# Residue Changes in a Nanobody Against a Mesonia LolA Family Protein

The target was a LolA family protein from the bacterium Mesonia, possibly only one domain of it. Proteins of this family typically carry lipoproteins across the periplasm. The binder was a nanobody of 113 residues. No binding was measured for this account: every structure and every effect in it is a computed prediction.

Target: MLKKTLFLILLCGFSGFSQQQLSTAETEKLKTELRQVVNSINSLTGDFTQIKSVEFMEDDVESSGKFFYQEPKQIKWKYEQPLAYSIRFLEDKILLSQQGNTQEVDANSNALLKQLSEFLSESITGKILESDAFTITYFKHNGTYSAQLNPNEKELKEVFSRIILHFEERYLINKIELIDPNEDTTIIELNNVKLNTSLEQNTFKTP

Starting binder: EVQLVESGGGVVQPGGSLRLSCVASRIIIGLLDMAWYRQTPGNQRDWLATIFVEGITNYADSVKGRFTVSRDNAKNTVYLQMNSLRPEDTALYYCRDKLFGYWGQGTLVTVSS

Predicted structure:
Amino acid sequence: MLKKTLFLILLCGFSGFSQQQLSTAETEKLKTELRQVVNSINSLTGDFTQIKSVEFMEDDVESSGKFFYQEPKQIKWKYEQPLAYSIRFLEDKILLSQQGNTQEVDANSNALLKQLSEFLSESITGKILESDAFTITYFKHNGTYSAQLNPNEKELKEVFSRIILHFEERYLINKIELIDPNEDTTIIELNNVKLNTSLEQNTFKTP
Amino acid sequence: EVQLVESGGGVVQPGGSLRLSCVASRIIIGLLDMAWYRQTPGNQRDWLATIFVEGITNYADSVKGRFTVSRDNAKNTVYLQMNSLRPEDTALYYCRDKLFGYWGQGTLVTVSS
Repeated sequence: MLKKTLFLILLCGFSGFSQQQLSTAETEKLKTELRQVVNSINSLTGDFTQIKSVEFMEDDVESSGKFFYQEPKQIKWKYEQPLAYSIRFLEDKILLSQQGNTQEVDANSNALLKQLSEFLSESITGKILESDAFTITYFKHNGTYSAQLNPNEKELKEVFSRIILHFEERYLINKIELIDPNEDTTIIELNNVKLNTSLEQNTFKTP
Repeated sequence: EVQLVESGGGVVQPGGSLRLSCVASRIIIGLLDMAWYRQTPGNQRDWLATIFVEGITNYADSVKGRFTVSRDNAKNTVYLQMNSLRPEDTALYYCRDKLFGYWGQGTLVTVSS
């Protein structure tokens, strides 16, 4: 109990003092810049790394691959390491492909699956910052910005304690932190992000 | 709505083996990290094993080397293979999805001579 509090204070001491909540004026200026970038996104592609950290587990679960986004709402999340599989979120369906087999579910047949696909699309692009589903607080650290999203709705609160989005110099998202109610974390880093490049015609039709 | 249904419990002698199944409906388990827990009367549910979407597995020390979690995505089923069973493994066994937090109703395992 006391040791956890001390560790949190020390971590906040190093990161927290250099991390400042933005003023109202600073927040409105940042939101204007972010909105302009979000509205400019037609496609995003890049690499990702994903690290899941669970409280009682000695080793993190690491994975990596490539992601593809095309407006409106088309996502392919292609895992390459340690196992090869892909998840495609298309407007009305979700496709899981592994080793030549594809399972499909109607995204509209389950409200939570539909919310998850919309959440992922909005988180990658930053459209989630305009959502009423969250209370959002903005921060500055060493010349870069982040947003902490606290869910307002019961269903989201059961999945996430909070979400932290980090922005790189182009105001694109380069890191997503998902913290669940048990303080387990999933950290997704987006690297080599290409904005508005042409995607191959079959990008979302293949695993 | 999402349902998880455990089966395969029963009575077994010490040193014996059982294989538990957890069948999911209305969701694709290949999208989910899945876990097994157990509960004895008057106690909290204890975590035993997790199988991640990535295929990595993790075990509690009390069962490491004796229990194996696996899944068959085509059957939408998660398994717990339990070997070298001991009387202290007697419990109600549950599966759980790690994203939405659904629980099954449990299947009883009794290890006694």

Numbering runs sequentially along each chain. The target's site combined strands, loops and a helix. Its nonpolar surface included Val61, Ile87, Leu96 and Val105 on strands, Met57 in a loop, and Leu112 and Leu116 on the helix. Among these lay polar and charged residues, notably Gln50, Lys52 and Gln103. In the starting binder, CDR1 residues Ile28 and Leu31 packed against the strands, while Asp33 formed a salt bridge with target Lys52. In CDR2, Phe52 covered target Val54, Met57 and Val61, and Glu54 also paired with Lys52. Leu99 and Phe100 of CDR3 met the helix.

Each mutant below was built on the parent, the best binder so far, and replaced it only if predicted to bind more strongly.

1. The first change was Ile56→Trp in CDR2, where Ile56 packed against target Val61. Bearing the Ile56→Trp substitution, the mutant was predicted to bind the target less strongly, and the parent was kept. Trp56 still packed on Val61, but nearby Glu54 of the binder lost its hydrogen bond to target Ser63. The larger ring probably added bulk without adding a useful contact.

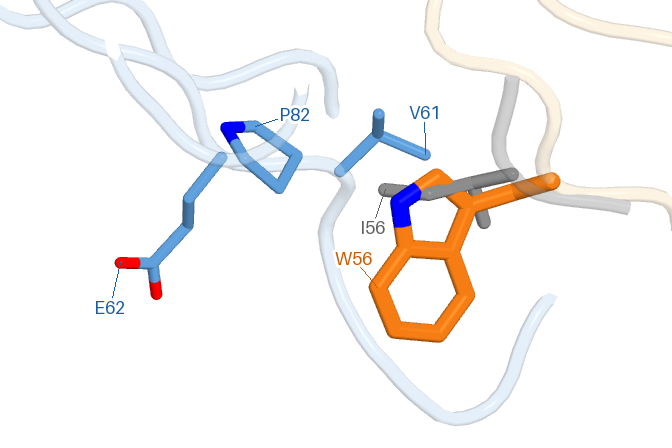
Ile56→Trp near target Val61, Glu62 and Pro82, with the old side chain gray, the new one orange and the target's residues blue. Each close-up shows one of several predicted models, with close polar atoms joined by dashes; some don't hold up in repeat predictions, and the text doesn't count them.

2. Next came Ile28→Leu/Ile29→Leu in CDR1. Ile28 packed on target Leu96, Gln103 and Val105; Ile29 had no steady contact. If the parent was edited by Ile28→Leu/Ile29→Leu, it was predicted to bind the target more strongly, so the mutant became the parent. Leu28 gave up Leu96 but gained Glu104, and the binder's Glu1 now packed on target Asn110. These modest shifts do not fully explain the gain, and the two changes were not separated.

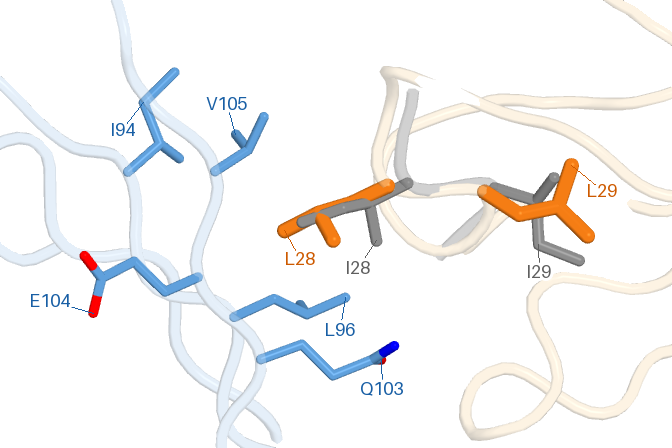
Ile28→Leu/Ile29→Leu near target Ile94, Leu96, Gln103, Glu104 and Val105.

3. Leu28→Lys/Gly30→Leu followed. Leu28 packed on target Gln103, Glu104 and Val105, while Gly30 only grazed Leu96. Leu28→Lys/Gly30→Leu, within the binding region, was predicted to disfavor binding, and the parent stood. The binder shifted on the target. Lys28 kept packing on Gln103 and made a backbone hydrogen bond to it, but lost Val105; Leu30 made only slight contact with Gln98. Leu31 gained neighbors but left Ile87. A charged side chain is probably a poor replacement for a nonpolar one beside Val105, though Gly30→Leu may have contributed.

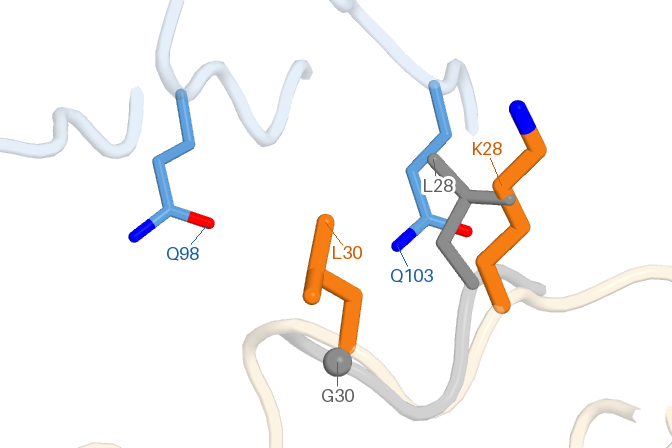
Leu28→Lys/Gly30→Leu near target Gln98 and Gln103, with the old binder laid onto the new pose.

4. Consider Leu28→Asn/Glu54→Trp. Leu28 had the contacts just described; Glu54 hydrogen-bonded to target Gln50, formed a salt bridge with Lys52 and packed on Val61 and Pro82. Relative to the parent, the predicted affinity was greatly lowered, and the mutant was dropped. Its modelled placement was too uncertain to read new contacts from. Trp54 has no negative charge to offer Lys52, a likely part of the loss, but the share due to Asn28 is unknown.

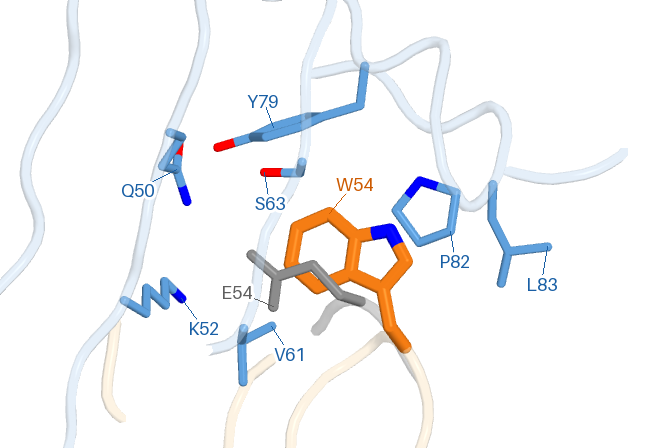
Glu54→Trp near target Gln50, Lys52, Val61, Ser63, Tyr79, Pro82 and Leu83.

5. Leu28→Ile/Gly55→Gln restored the original residue at position 28 and altered a CDR2 glycine that had no steady contact. Note: Leu28→Ile/Gly55→Gln was expected to leave the complex with the target about as strong as before, so the parent was retained. Ile28 packed on target Leu96 as well as Gln103, Glu104 and Val105, while Gln55 only brushed Leu83 and Gln98. Leu and Ile are similar in size and polarity, which may be why little changed.

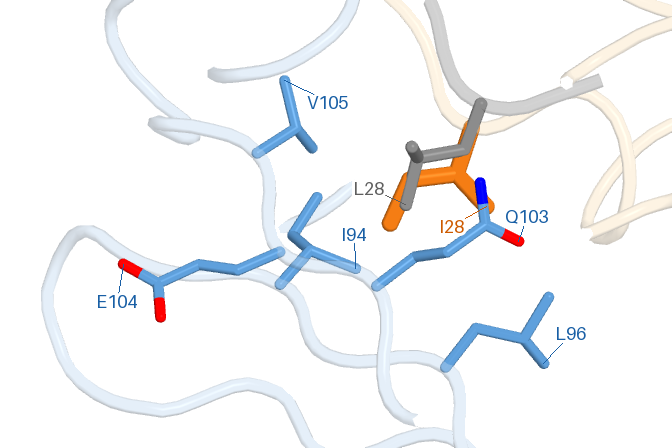
Leu28→Ile near target Ile94, Leu96, Gln103, Glu104 and Val105.

6. In Glu54→Lys/Phe100→Gly, the first change again struck the partner of target Lys52, and the second removed a CDR3 side chain that packed on helix residue Leu112. Bearing the Glu54→Lys/Phe100→Gly substitutions, the mutant was predicted to bind far less strongly, and it was not adopted. No dependable placement emerged. Lys54 would set positive charge against positive charge, and Gly100 has no side chain to cover the helix; either could have contributed.

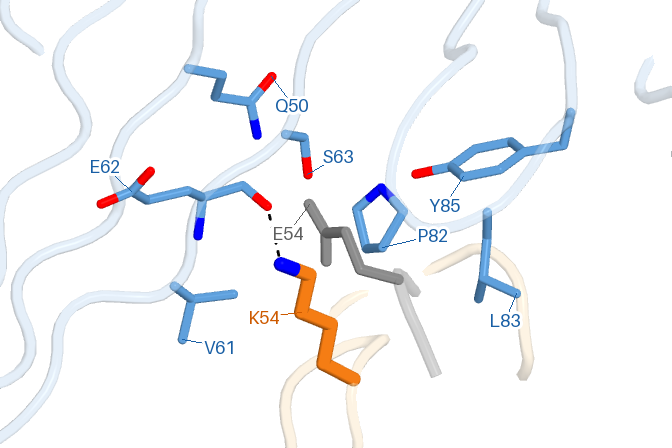
Glu54→Lys near target Gln50, Val61, Glu62, Ser63, Pro82, Leu83 and Tyr85.

7. Gly30→Glu/Leu31→Met came next in CDR1. Gly30 lay at the edge of target Leu96, and Leu31 packed on Ile87. If the parent was edited by Gly30→Glu/Leu31→Met, it was predicted to bind the target less strongly; the parent remained. The binder shifted, with Met31 now on Leu96, Ser97 and Gln98 and Glu30 barely reaching Gln98. Binder Lys98 gained a salt bridge with target Asp180, yet Leu28 lost Val105 and Ile27 lost Leu113. The contacts, gained and lost, do not settle the cause.

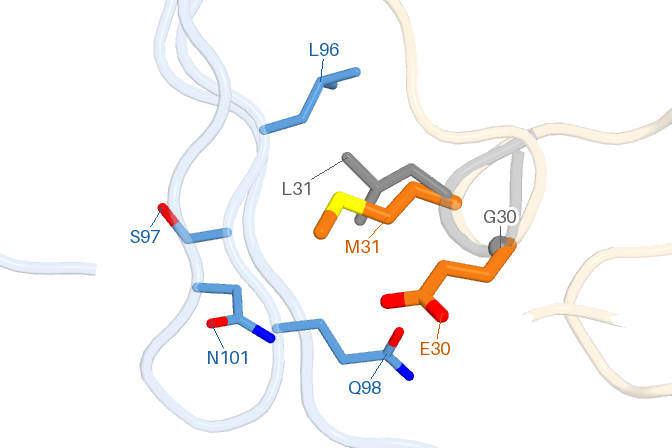
Gly30→Glu/Leu31→Met near target Leu96, Ser97, Gln98 and Asn101, with the old binder laid onto the new pose.

8. Leu31→Trp tested the same position alone, starting from the packing on target Ile87. Leu31→Trp, within the binding region, was predicted to disfavor binding, and the parent was unchanged. Trp31 packed on Leu96, Ser97 and Gln98 rather than Ile87. Phe100 gained Leu113, but Ile27 lost it and Glu1 lost Asn110. The large aromatic ring was probably less well suited here than the smaller Leu.

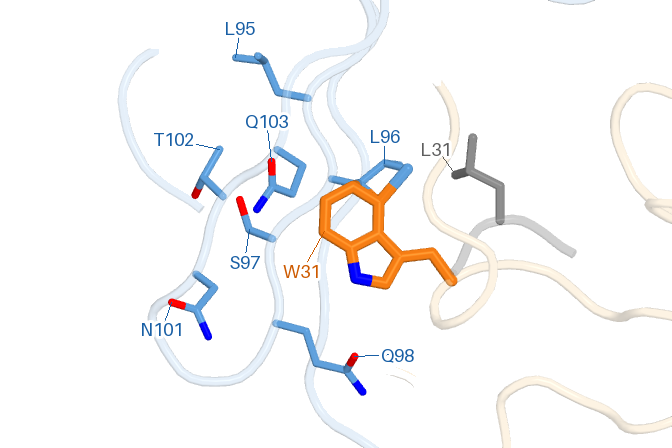
Leu31→Trp near target Leu95, Leu96, Ser97, Gln98, Asn101, Thr102 and Gln103.

9. Consider Leu28→Thr/Phe52→Gly. Leu28 packed on target Gln103, Glu104 and Val105, and Phe52 on Val54, Met57 and Val61. Relative to the parent, the predicted affinity was greatly lowered, and the mutant was discarded. Its placement could not be trusted in detail. Gly52 has no side chain to cover that nonpolar patch, a likely cause, although the more polar Thr28 may have added to it.

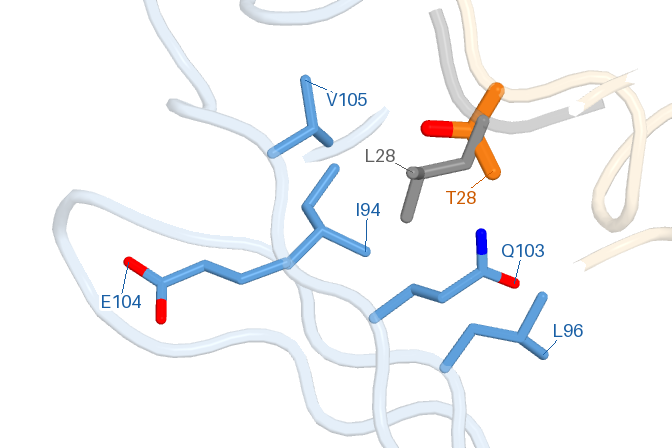
Leu28→Thr near target Ile94, Leu96, Gln103, Glu104 and Val105, with the mutant laid onto the parent's pose.

10. Glu54→Val altered position 54 alone, where Glu54 hydrogen-bonded to target Gln50, paired with Lys52 and packed on Val61 and Pro82. Note: Glu54→Val was expected to weaken the complex with the target, and the parent was kept. Val54 packed only on Pro82. Losing the negative charge opposite Lys52 probably mattered, since no new contact replaced it.

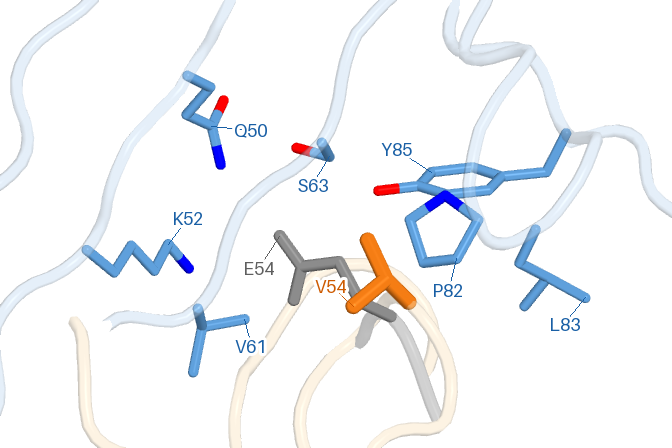
Glu54→Val near target Gln50, Lys52, Val61, Ser63, Pro82, Leu83 and Tyr85.

11. Leu31→Arg/Val53→Gly affected two nonpolar contacts: Leu31 with target Ile87, and Val53 with Tyr85. Bearing the Leu31→Arg/Val53→Gly substitutions, the mutant was predicted to bind far less strongly, so the parent stayed. No reliable pose was available. A charge near Ile87 and a missing side chain near Tyr85 are both plausible causes, but they were not separated.

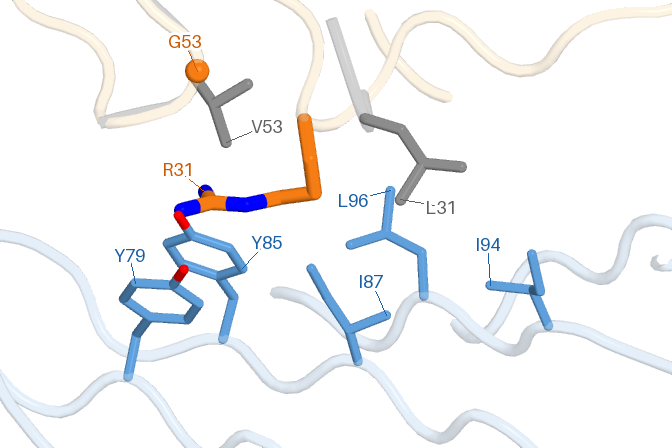
Leu31→Arg/Val53→Gly near target Tyr79, Tyr85, Ile87, Ile94 and Leu96, with the mutant laid onto the parent's pose.

12. Leu28→Pro replaced the residue packed on target Gln103, Glu104 and Val105. If the parent was edited by Leu28→Pro, it was predicted to bind the target more strongly, and this mutant became the parent. Pro28 packed on Val105 and Leu113. Ile27 gained Leu112, Leu31 gained Phe89, and the backbone of Gly30 hydrogen-bonded to Tyr85, while Val53 lost Tyr85 and Glu54 lost Val61. The compact, nonpolar Pro probably suited its two nonpolar neighbors.

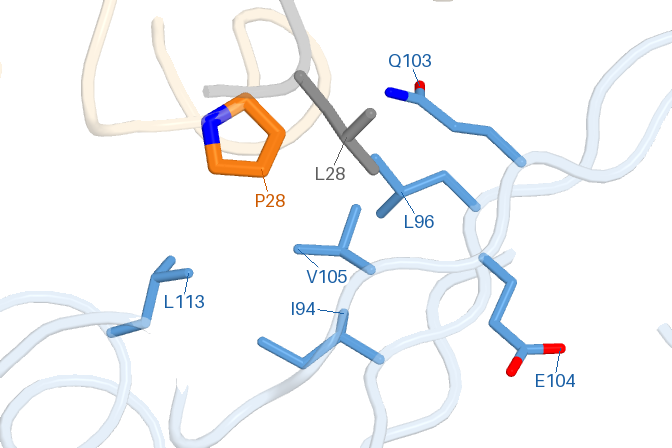
Leu28→Pro near target Ile94, Leu96, Gln103, Glu104, Val105 and Leu113.

13. Pro28→Leu/Ile56→Ala reversed that change and shortened Ile56, which now packed on target Val61 and Pro82. Pro28→Leu/Ile56→Ala, within the binding region, was predicted to disfavor binding, and the parent was retained. Leu28 returned to Gln103, Glu104 and Val105; Ala56 kept only Val61. Val53 regained Tyr85, but Gly30 lost its backbone hydrogen bond there. The smaller Ala probably covered less nonpolar surface, though the return to Leu28 may also have cost strength.

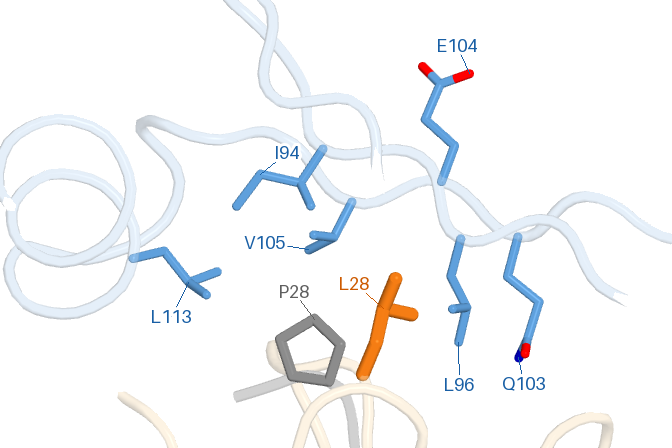
Pro28→Leu near target Ile94, Leu96, Gln103, Glu104, Val105 and Leu113.

14. Consider Pro28→Ala/Gly55→Glu. Pro28 packed on target Val105 and Leu113, and Gly55 only touched the edge of Leu83. Relative to the parent, the predicted affinity was greatly lowered, and the mutant was set aside. The binder shifted: Ala28 packed only on Gln103, and Glu55 found no steady partner. Backbone hydrogen bonds from Arg26 to Asn110 and from Gly30 to Tyr85 were lost. Ala is probably too small to replace Pro28, but the added charge at position 55 may also have hurt.

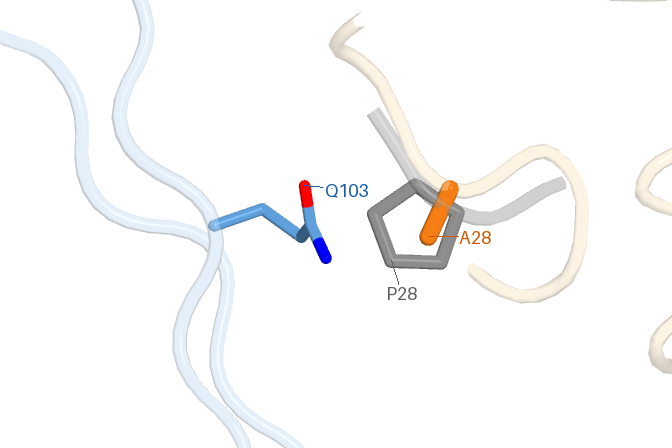
Pro28→Ala near target Gln103, with the old binder laid onto the new pose.

15. Phe52→Leu/Ile56→Val trimmed two CDR2 side chains. Phe52 packed on target Lys52, Val54, Met57 and Val61; Ile56 packed on Val61 and Pro82. Note: Phe52→Leu/Ile56→Val was expected to strengthen the complex with the target, and the mutant became the parent. Leu52 kept Val54, Met57 and Val61, while Val56 packed on Met57 and Val61. Thr50 gained Met57, and Val53 regained Tyr85, although Ile27 lost Leu112 and Leu113. Two smaller nonpolar side chains probably fitted this patch better together; their separate shares are unknown.

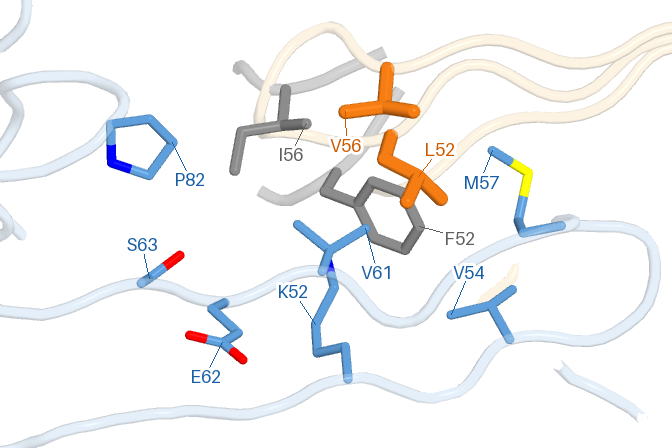
Phe52→Leu/Ile56→Val near target Lys52, Val54, Met57, Val61, Glu62, Ser63 and Pro82.

This last mutant was the best overall, with a predicted affinity far above that of the starting binder. It carried Ile28→Pro, Ile29→Leu, Phe52→Leu and Ile56→Val.

Final binder: EVQLVESGGGVVQPGGSLRLSCVASRIPLGLLDMAWYRQTPGNQRDWLATILVEGVTNYADSVKGRFTVSRDNAKNTVYLQMNSLRPEDTALYYCRDKLFGYWGQGTLVTVSS

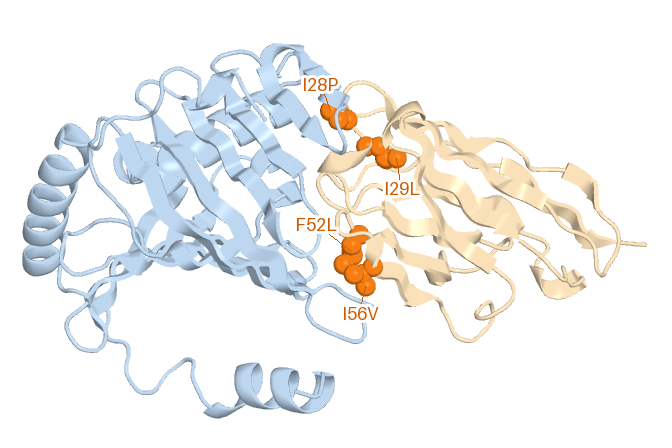
The whole final complex, with the target pale blue, the binder pale orange and the side chains that differ from the start shown as orange spheres.

What does this target want from a binder? The predictions favor a compact nonpolar residue at position 28, with Pro ahead of Leu; Lys, Asn, Thr and Ala there all appeared in weaker mutants, but always beside a second change. Position 54 needs Glu to face target Lys52: Val alone weakened predicted binding, and Trp and Lys occurred in much weaker pairs. At position 31, Leu was preferred to Trp, while Met and Arg fared poorly in combination. Positions 52 and 56 favor medium-sized nonpolar side chains over target Met57 and Val61, with Leu and Val the best pair found. Trp56 alone was unfavorable; Gly52 and Ala56 were seen only in weaker double mutants. Val53 and Phe100 look worth keeping, on less certain evidence, and nothing tried at Gly55 helped. In the final model, Asp33 also paired with target Lys52, Lys98 with Asp184, and Leu99 packed on Leu116, but none of these three was tested by a change. The predictions therefore advise against removing the negative charge opposite Lys52, leaving the nonpolar patches uncovered, or crowding them with Trp.